An exposed strand edge poses a chemical problem: its backbone amides and carbonyls need hydrogen-bond partners, while the nonpolar side chains beside it need cover from water. The dehydratase FabZ from Planctomycetota offers such an edge, flanked by a helix and loops. An 89-residue minibinder meets it with a strand and a helix of its own.

Target sequence: MRFTLIDRITDLVPGERIVATKCLSLAEEYLQDHFPLFPVMPGVLMLEAMTQTSAWLIRASEDFMHSVVILHEARNVKYADFVEPGEVLTVTSELVKQEGRLTTFKVKGTVAGNPAVSAKLVLDRYNLGGDEKSSSDRHAIVNSRELFDLLYPEASRV

Starting binder: GHSISGEWKNGKFVVEVSVKGPLMPLLLEYASQASALGRLFEDSEKKKKAFGKAFEAFAKSVNKTDDKEEVEKLFEKLYKEAEKIYKSN

Here is the predicted structure of the unmutated complex.
């Protein structure tokens, strides 16, 4: 079973943009240490939410052709505010350009419409077996399709 | 390469970072933690100014090195300075 940080995809226009959400609960174990009287979503997890959202845009736009989609570079990451327990981080990612394996996104995270985090992210996509998908590539792609359907069920689309 | 910077905007300490390569996870985390530390000082212009100066020194030094251990020591120093500012009267 795969664990994801994104709870739901709420909008997707292949090749253009995606909107997803992450609900923050005080029950999340890492908040005990970040920070004891001041629980806030760690910046690395806000970045992961933005990365996962952008990766879903790639996957859906290319019909899940690639098994690996990872963060290559983060530019102008701005931590403007926090996400606290009981809040929802809404991530909007827009595809800016694609150059070979690399895809650049303009990404923002908001809480109730207010800016919390923003960045330009460069993601790298590939298969471990290159043009010939390996068994591991095919398994990862199937799992990604299944998770995508959980995050963005048919009833939510349109 | 990488760059980190921070400033007070509308009562919040906003940190900006650009990074790729091996330091990326560390600098992204430290940028977020530095922004969070700023909340401790939002009610005191004196403490805000002190923290801003401490962060500026941290940022200048971090922007000059690619050594992970040196970056970790620099953030440890920033964190200790923040504790000192927080406990000051």
């Amino acid at each position: 079973m795969r664990f994801t940080l994104i709870d739901r995809i709420t909008d997707l226009v292949p090749g253009e943009r995606i909107v997803a959400t992450k609900c923050l609960s005080l029950a999340e174990e890492y908040l005990q240490d970040h920070f004891p009287l001041f629980p806030v979503m760690p910046g690395v997890l806000m970045l992961e939410a933005m990365t996962q959202t952008s990766a879903w845009l790639i996957r859906a736009s290319e019909d899940f052709m690639h098994s690996v989609v990872i963060l290559h570079e983060a530019r102008n990451v701005k931590y403007a505010d926090f996400v606290e327990p009981g809040e929802v981080l809404t991530v909007t990612s827009e595809l800016v350009k694609q150059e070979g394996r690399l895809t650049t996104f303009k990404v923002k995270g908001t809480v109730a419409g207010n800016p919390a985090v923003s960045a330009k992210l460069v993601l790298d996509r590939y298969n471990l077996g290159g043009d010939e998908k390996s068994s591991s590539d095919r398994h990862a792609i199937v799992n990604s399709r299944e998770l995508f359907d959980l995050l963005y069920p048919e009833a939510s689309r349109v | 390469g990488h760059s980190i910077s921070g400033e007070w905007k509308n009562g919040k300490f906003v940190v900006e970072v650009s990074v790729k390569g091996p330091l990326m996870p560390l600098l992204l985390e430290y940028a977020s933690q530095a922004s969070a530390l700023g909340r401790l000082f939002e009610d005191s212009e004196k403490k805000k100014k002190a923290f801003g100066k401490a962060f500026e020194a941290f940022a200048k030094s971090v922007n000059k090195t690619d050594d992970k251990e040196e970056v970790e020591k620099l953030f440890e120093k920033l964190y200790k300075e923040a504790e000192k500012i927080y406990k000051s009267n």

The structures and binding effects that follow may be plausible, but all are computed and none is measured.

Trial 1 changes V to A at position 19 and M to L at position 24. The binder's V19 pairs its backbone with the target's A74, and M24, in the first helix, rests on target L71 and E73. The variant is predicted to bind worse and is set aside. The backbone pairing survives, but leucine shifts onto A74, and neighboring binder contacts loosen. Either substitution could be responsible.

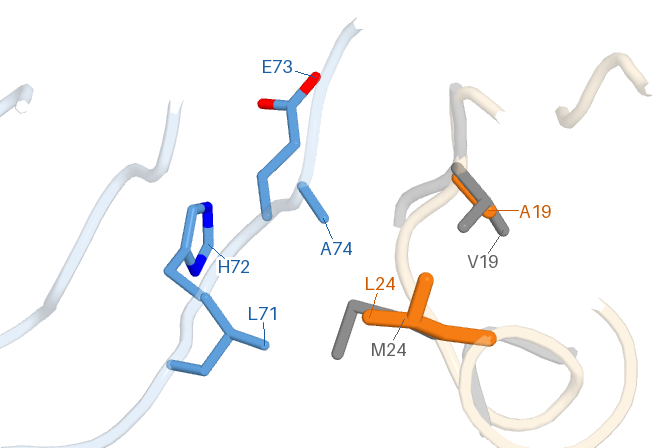
V to A at 19 and M to L at 24 near target L71 to A74, with old side chains gray, new ones orange and the target blue. Here and below, any dashes link polar atoms that lie close in one sampled model; the description keeps to bonds found in a majority of the models.

Trial 2 changes S to A at position 32, where the helical serine lies against the target's G43 and Y79 and hydrogen-bonds to the G43 backbone. This is predicted to be helpful, and the variant becomes the working design. Alanine gives up the hydrogen bond but touches both residues, and binder M24 gains target H72. A small, helix-favoring side chain probably suits this spot better than a hydroxyl that must shed water.

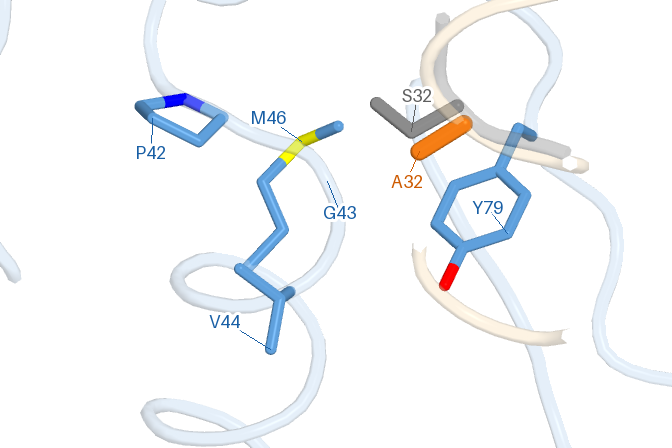
S to A at 32, with target G43 and Y79.

Trial 3 changes L to W at position 28. The leucine nestles among the target's L47, A74 and V77, with a backbone hydrogen bond to Y79. The result is a far poorer predicted binder. Tryptophan reaches additional target residues, including M50 and L121, but binder positions 12, 24 and 32 each lose contact elsewhere. The large ring may fit only by displacing its neighbors.

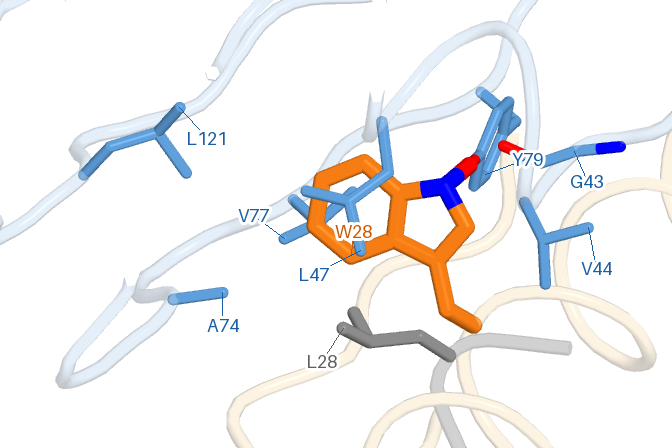
L to W at 28, among target L47, A74, V77, Y79 and L121.

Trial 4 changes M to Q at position 24 and R to H at position 39. The methionine spans target L71, H72 and E73; the arginine lies on target F38 and F82 and forms a salt bridge with E84. Predicted binding is much worse. Glutamine only grazes the strand, while histidine keeps the aromatic contacts without the salt bridge. Both losses could matter.

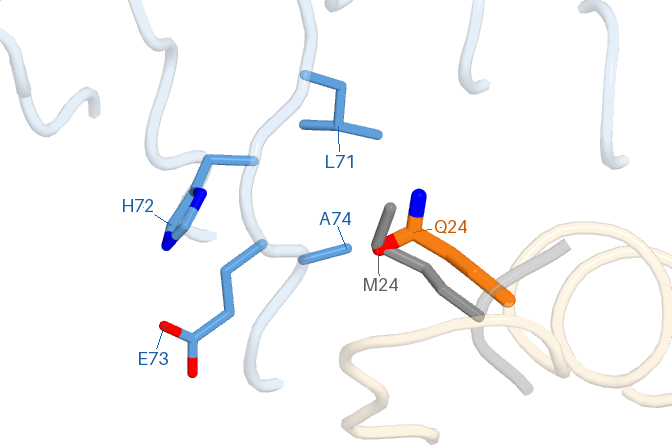
M to Q at 24, beside target L71 to A74.

Trial 5 changes A to P at position 32, replacing the methyl group that meets target G43 and Y79. The substitution is predicted to be harmful. Proline touches the same residues, but binder L28 loses its hydrogen bond and R39 its salt bridge. Lacking an amide hydrogen, proline probably distorts the helix that carries them.

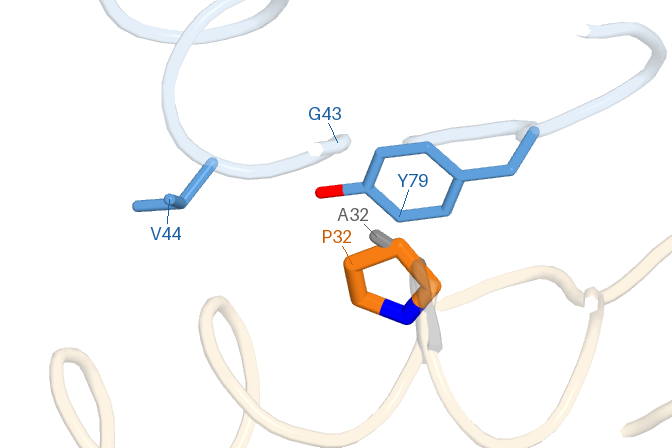
A to P at 32, near target G43, V44 and Y79.

Trial 6 changes L to F at position 28, against target L47, A74 and V77, and S to H at position 35, where serine hydrogen-bonds to the target's Y79 backbone. Together they make a poorer predicted binder. Phenylalanine retains leucine's partners, and histidine adds a hydrogen bond to target D81 and packing from Y79 to F82. These contacts do not explain the decline, and neither substitution is tested alone.

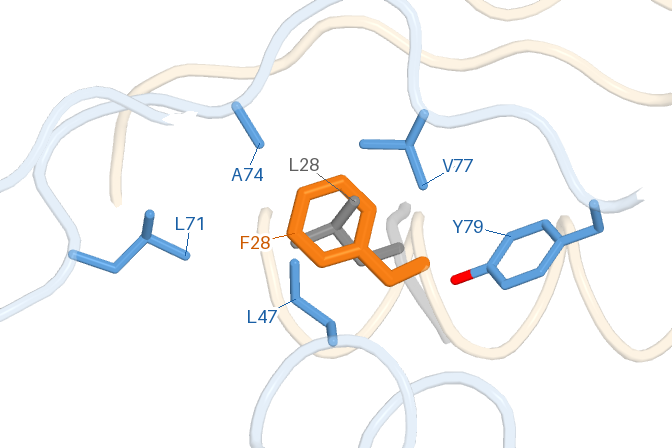
L to F at 28, with target L47, A74, V77 and Y79.

Trial 7 changes V to G at position 19, the strand residue paired with target A74. This variant is predicted to bind worse. Glycine scarcely meets A74, and binder V17 loses its pairing with target N76 and its packing on V77. Glycine's flexibility likely lets the strand fray.

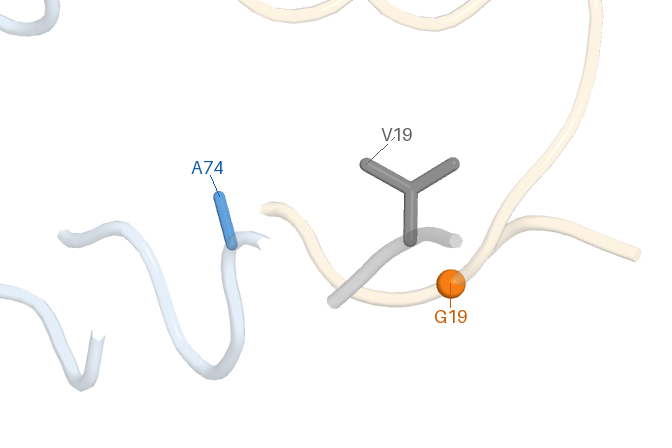
V to G at 19, opposite target A74.

Trial 8 changes A to H at position 32, over target G43 and Y79. The prediction is for worse binding. Histidine adds target P42, M46 and F82 and hydrogen-bonds to G43, yet binder K12, M24 and L28 each lose a partner. Making room for the ring may shift the binder.

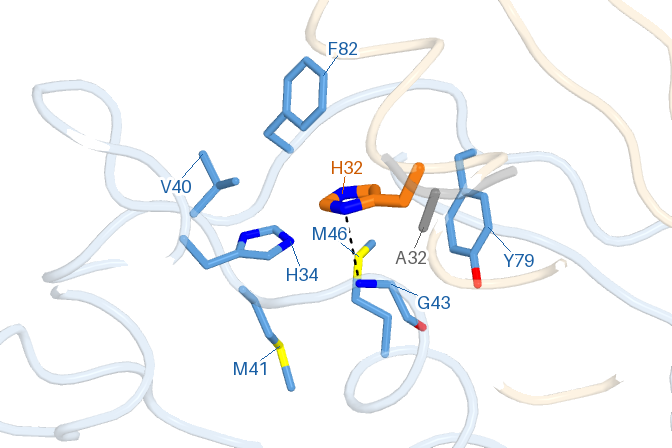
A to H at 32, among target G43, M46, Y79 and F82.

Trial 9 changes V to A at position 19, paired with target A74, and K to R at position 48, a second-helix residue with no lasting target contact. The combination is a better predicted binder and becomes the working design. Alanine preserves the pairing, arginine stays off the interface, and target K78 now packs against binder V14 instead of E16. The gain cannot be assigned to either substitution, but the pairing evidently does not need valine.

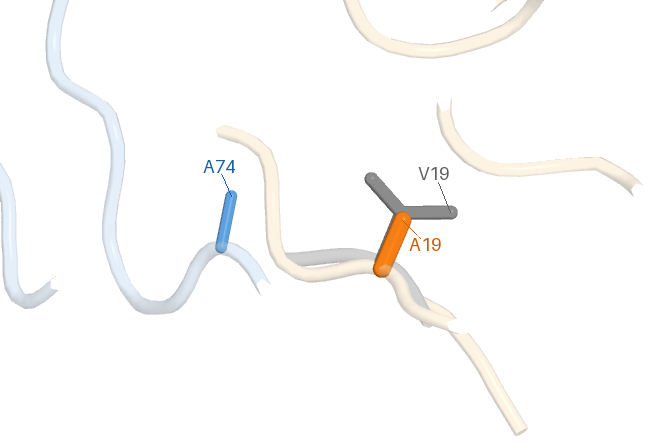
V to A at 19, beside target A74.

Trial 10 changes M to L at position 24, where methionine covers target L71, H72 and E73. This is predicted to be very harmful. Leucine keeps L71 but trades H72 and E73 for A74, which binder L28 no longer touches. A shorter, branched chain seems unable to follow the surface as methionine does, so this substitution may also account for trial 1.

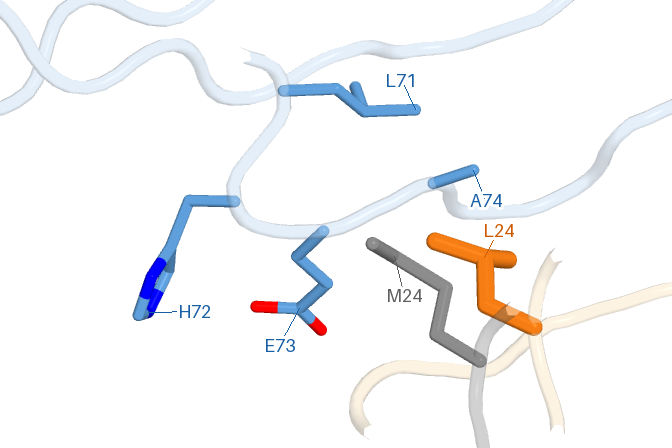
M to L at 24, along target L71 to A74.

Trial 11 changes V to I at position 15, whose backbone pairs with the target's Y79. The variant is predicted to bind far worse. The pairing persists and the other contacts are unchanged, so they leave the result unexplained. The extra carbon might crowd the binder's own fold.

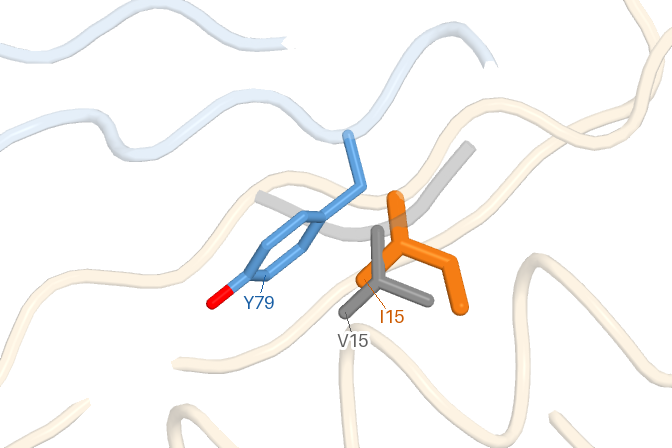
V to I at 15, opposite target Y79.

Trial 12 changes A to W at position 32, again at the contact with target G43 and Y79. A poorer predicted binder results. Tryptophan spreads onto the target's H34, F35, V40, P42 and F82. As with histidine, broader contact brings no benefit, which suggests that bulk is costly here.

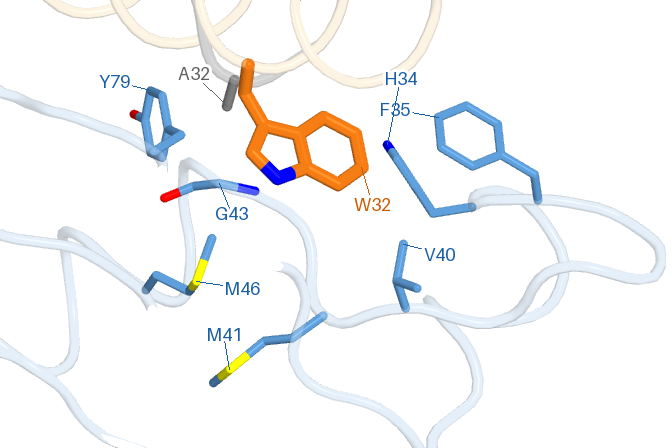
A to W at 32, with target H34, F35, V40, G43 and Y79.

Trial 13 changes E to D at position 29, a helix residue leaning on the target's V44. This is predicted to be harmless, with binding about the same, and the working design keeps glutamate. Aspartate also reaches V44, so chain length seems to matter little between these acids.

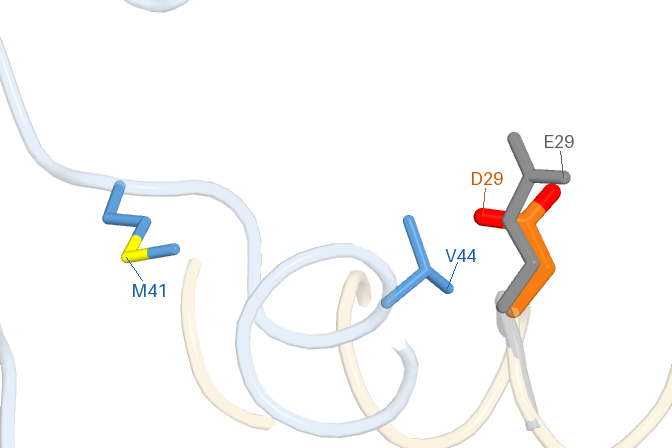
E to D at 29, near target M41 and V44.

Trial 14 changes V to E at position 17. The valine pairs its backbone with target N76 and V77 and packs against V77. Binding is predicted to be far worse. Glutamate holds the backbone bonds but loses the packing, and binder V14 leaves target A80. A carboxylate is probably ill suited to this nonpolar spot.

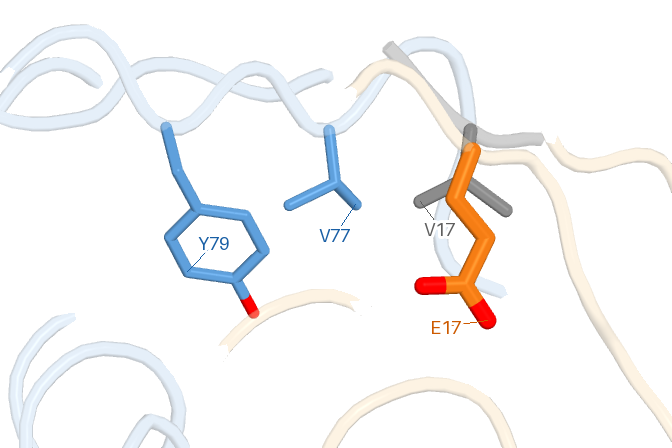
V to E at 17, beside target V77 and Y79.

Trial 15 changes S to Q at position 35, removing the hydroxyl that hydrogen-bonds to the target's Y79 backbone. The variant is predicted to bind better and becomes the working design. Glutamine forgoes that bond and lies against target Y79 and F82. Covering these rings with a longer, flexible chain is plausibly worth more than the lost bond.

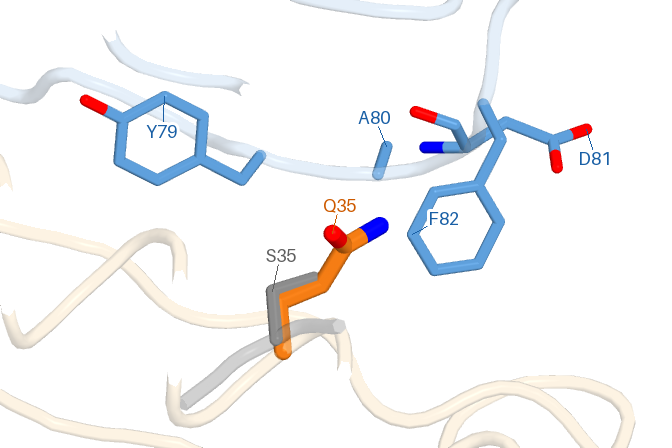
S to Q at 35, with target Y79, A80, D81 and F82.

The best design overall carries V to A at 19, S to A at 32, S to Q at 35 and K to R at 48. It is predicted to bind far better than the start, with a confidently modelled interface.

Final binder: GHSISGEWKNGKFVVEVSAKGPLMPLLLEYAAQAQALGRLFEDSEKKRKAFGKAFEAFAKSVNKTDDKEEVEKLFEKLYKEAEKIYKSN

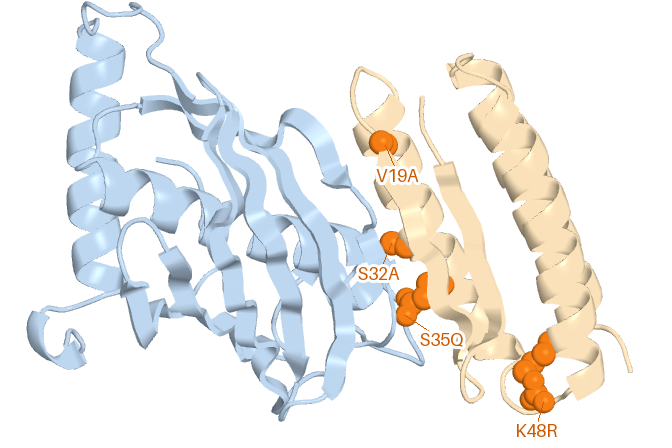
The whole final complex, with the target pale blue, the binder pale orange and side chains that differ from the start as orange spheres.

For this target, the predictions favor a strand whose positions 15, 17 and 19 pair with the edge from the target's A74 to Y79. Valine is preferred to isoleucine at 15 and to glutamate at 17, while 19 accepts alanine but suffers with glycine. Binder K12 adds a salt bridge to target D81, though its value is untested.

Along the helix, they favor flexible methionine at 24 over target L71 to E73, leucine at 28 against L47, A74 and V77, small alanine at 32 beside G43, and glutamine at 35 on Y79 and F82. Either acid serves at 29, and binder R39 covers target F38 and F82. The predictions argue against leucine at 24, tryptophan at 28, and proline or bulky rings at 32. Here, a side chain that fits its space tends to fare better than one that simply touches more of the target.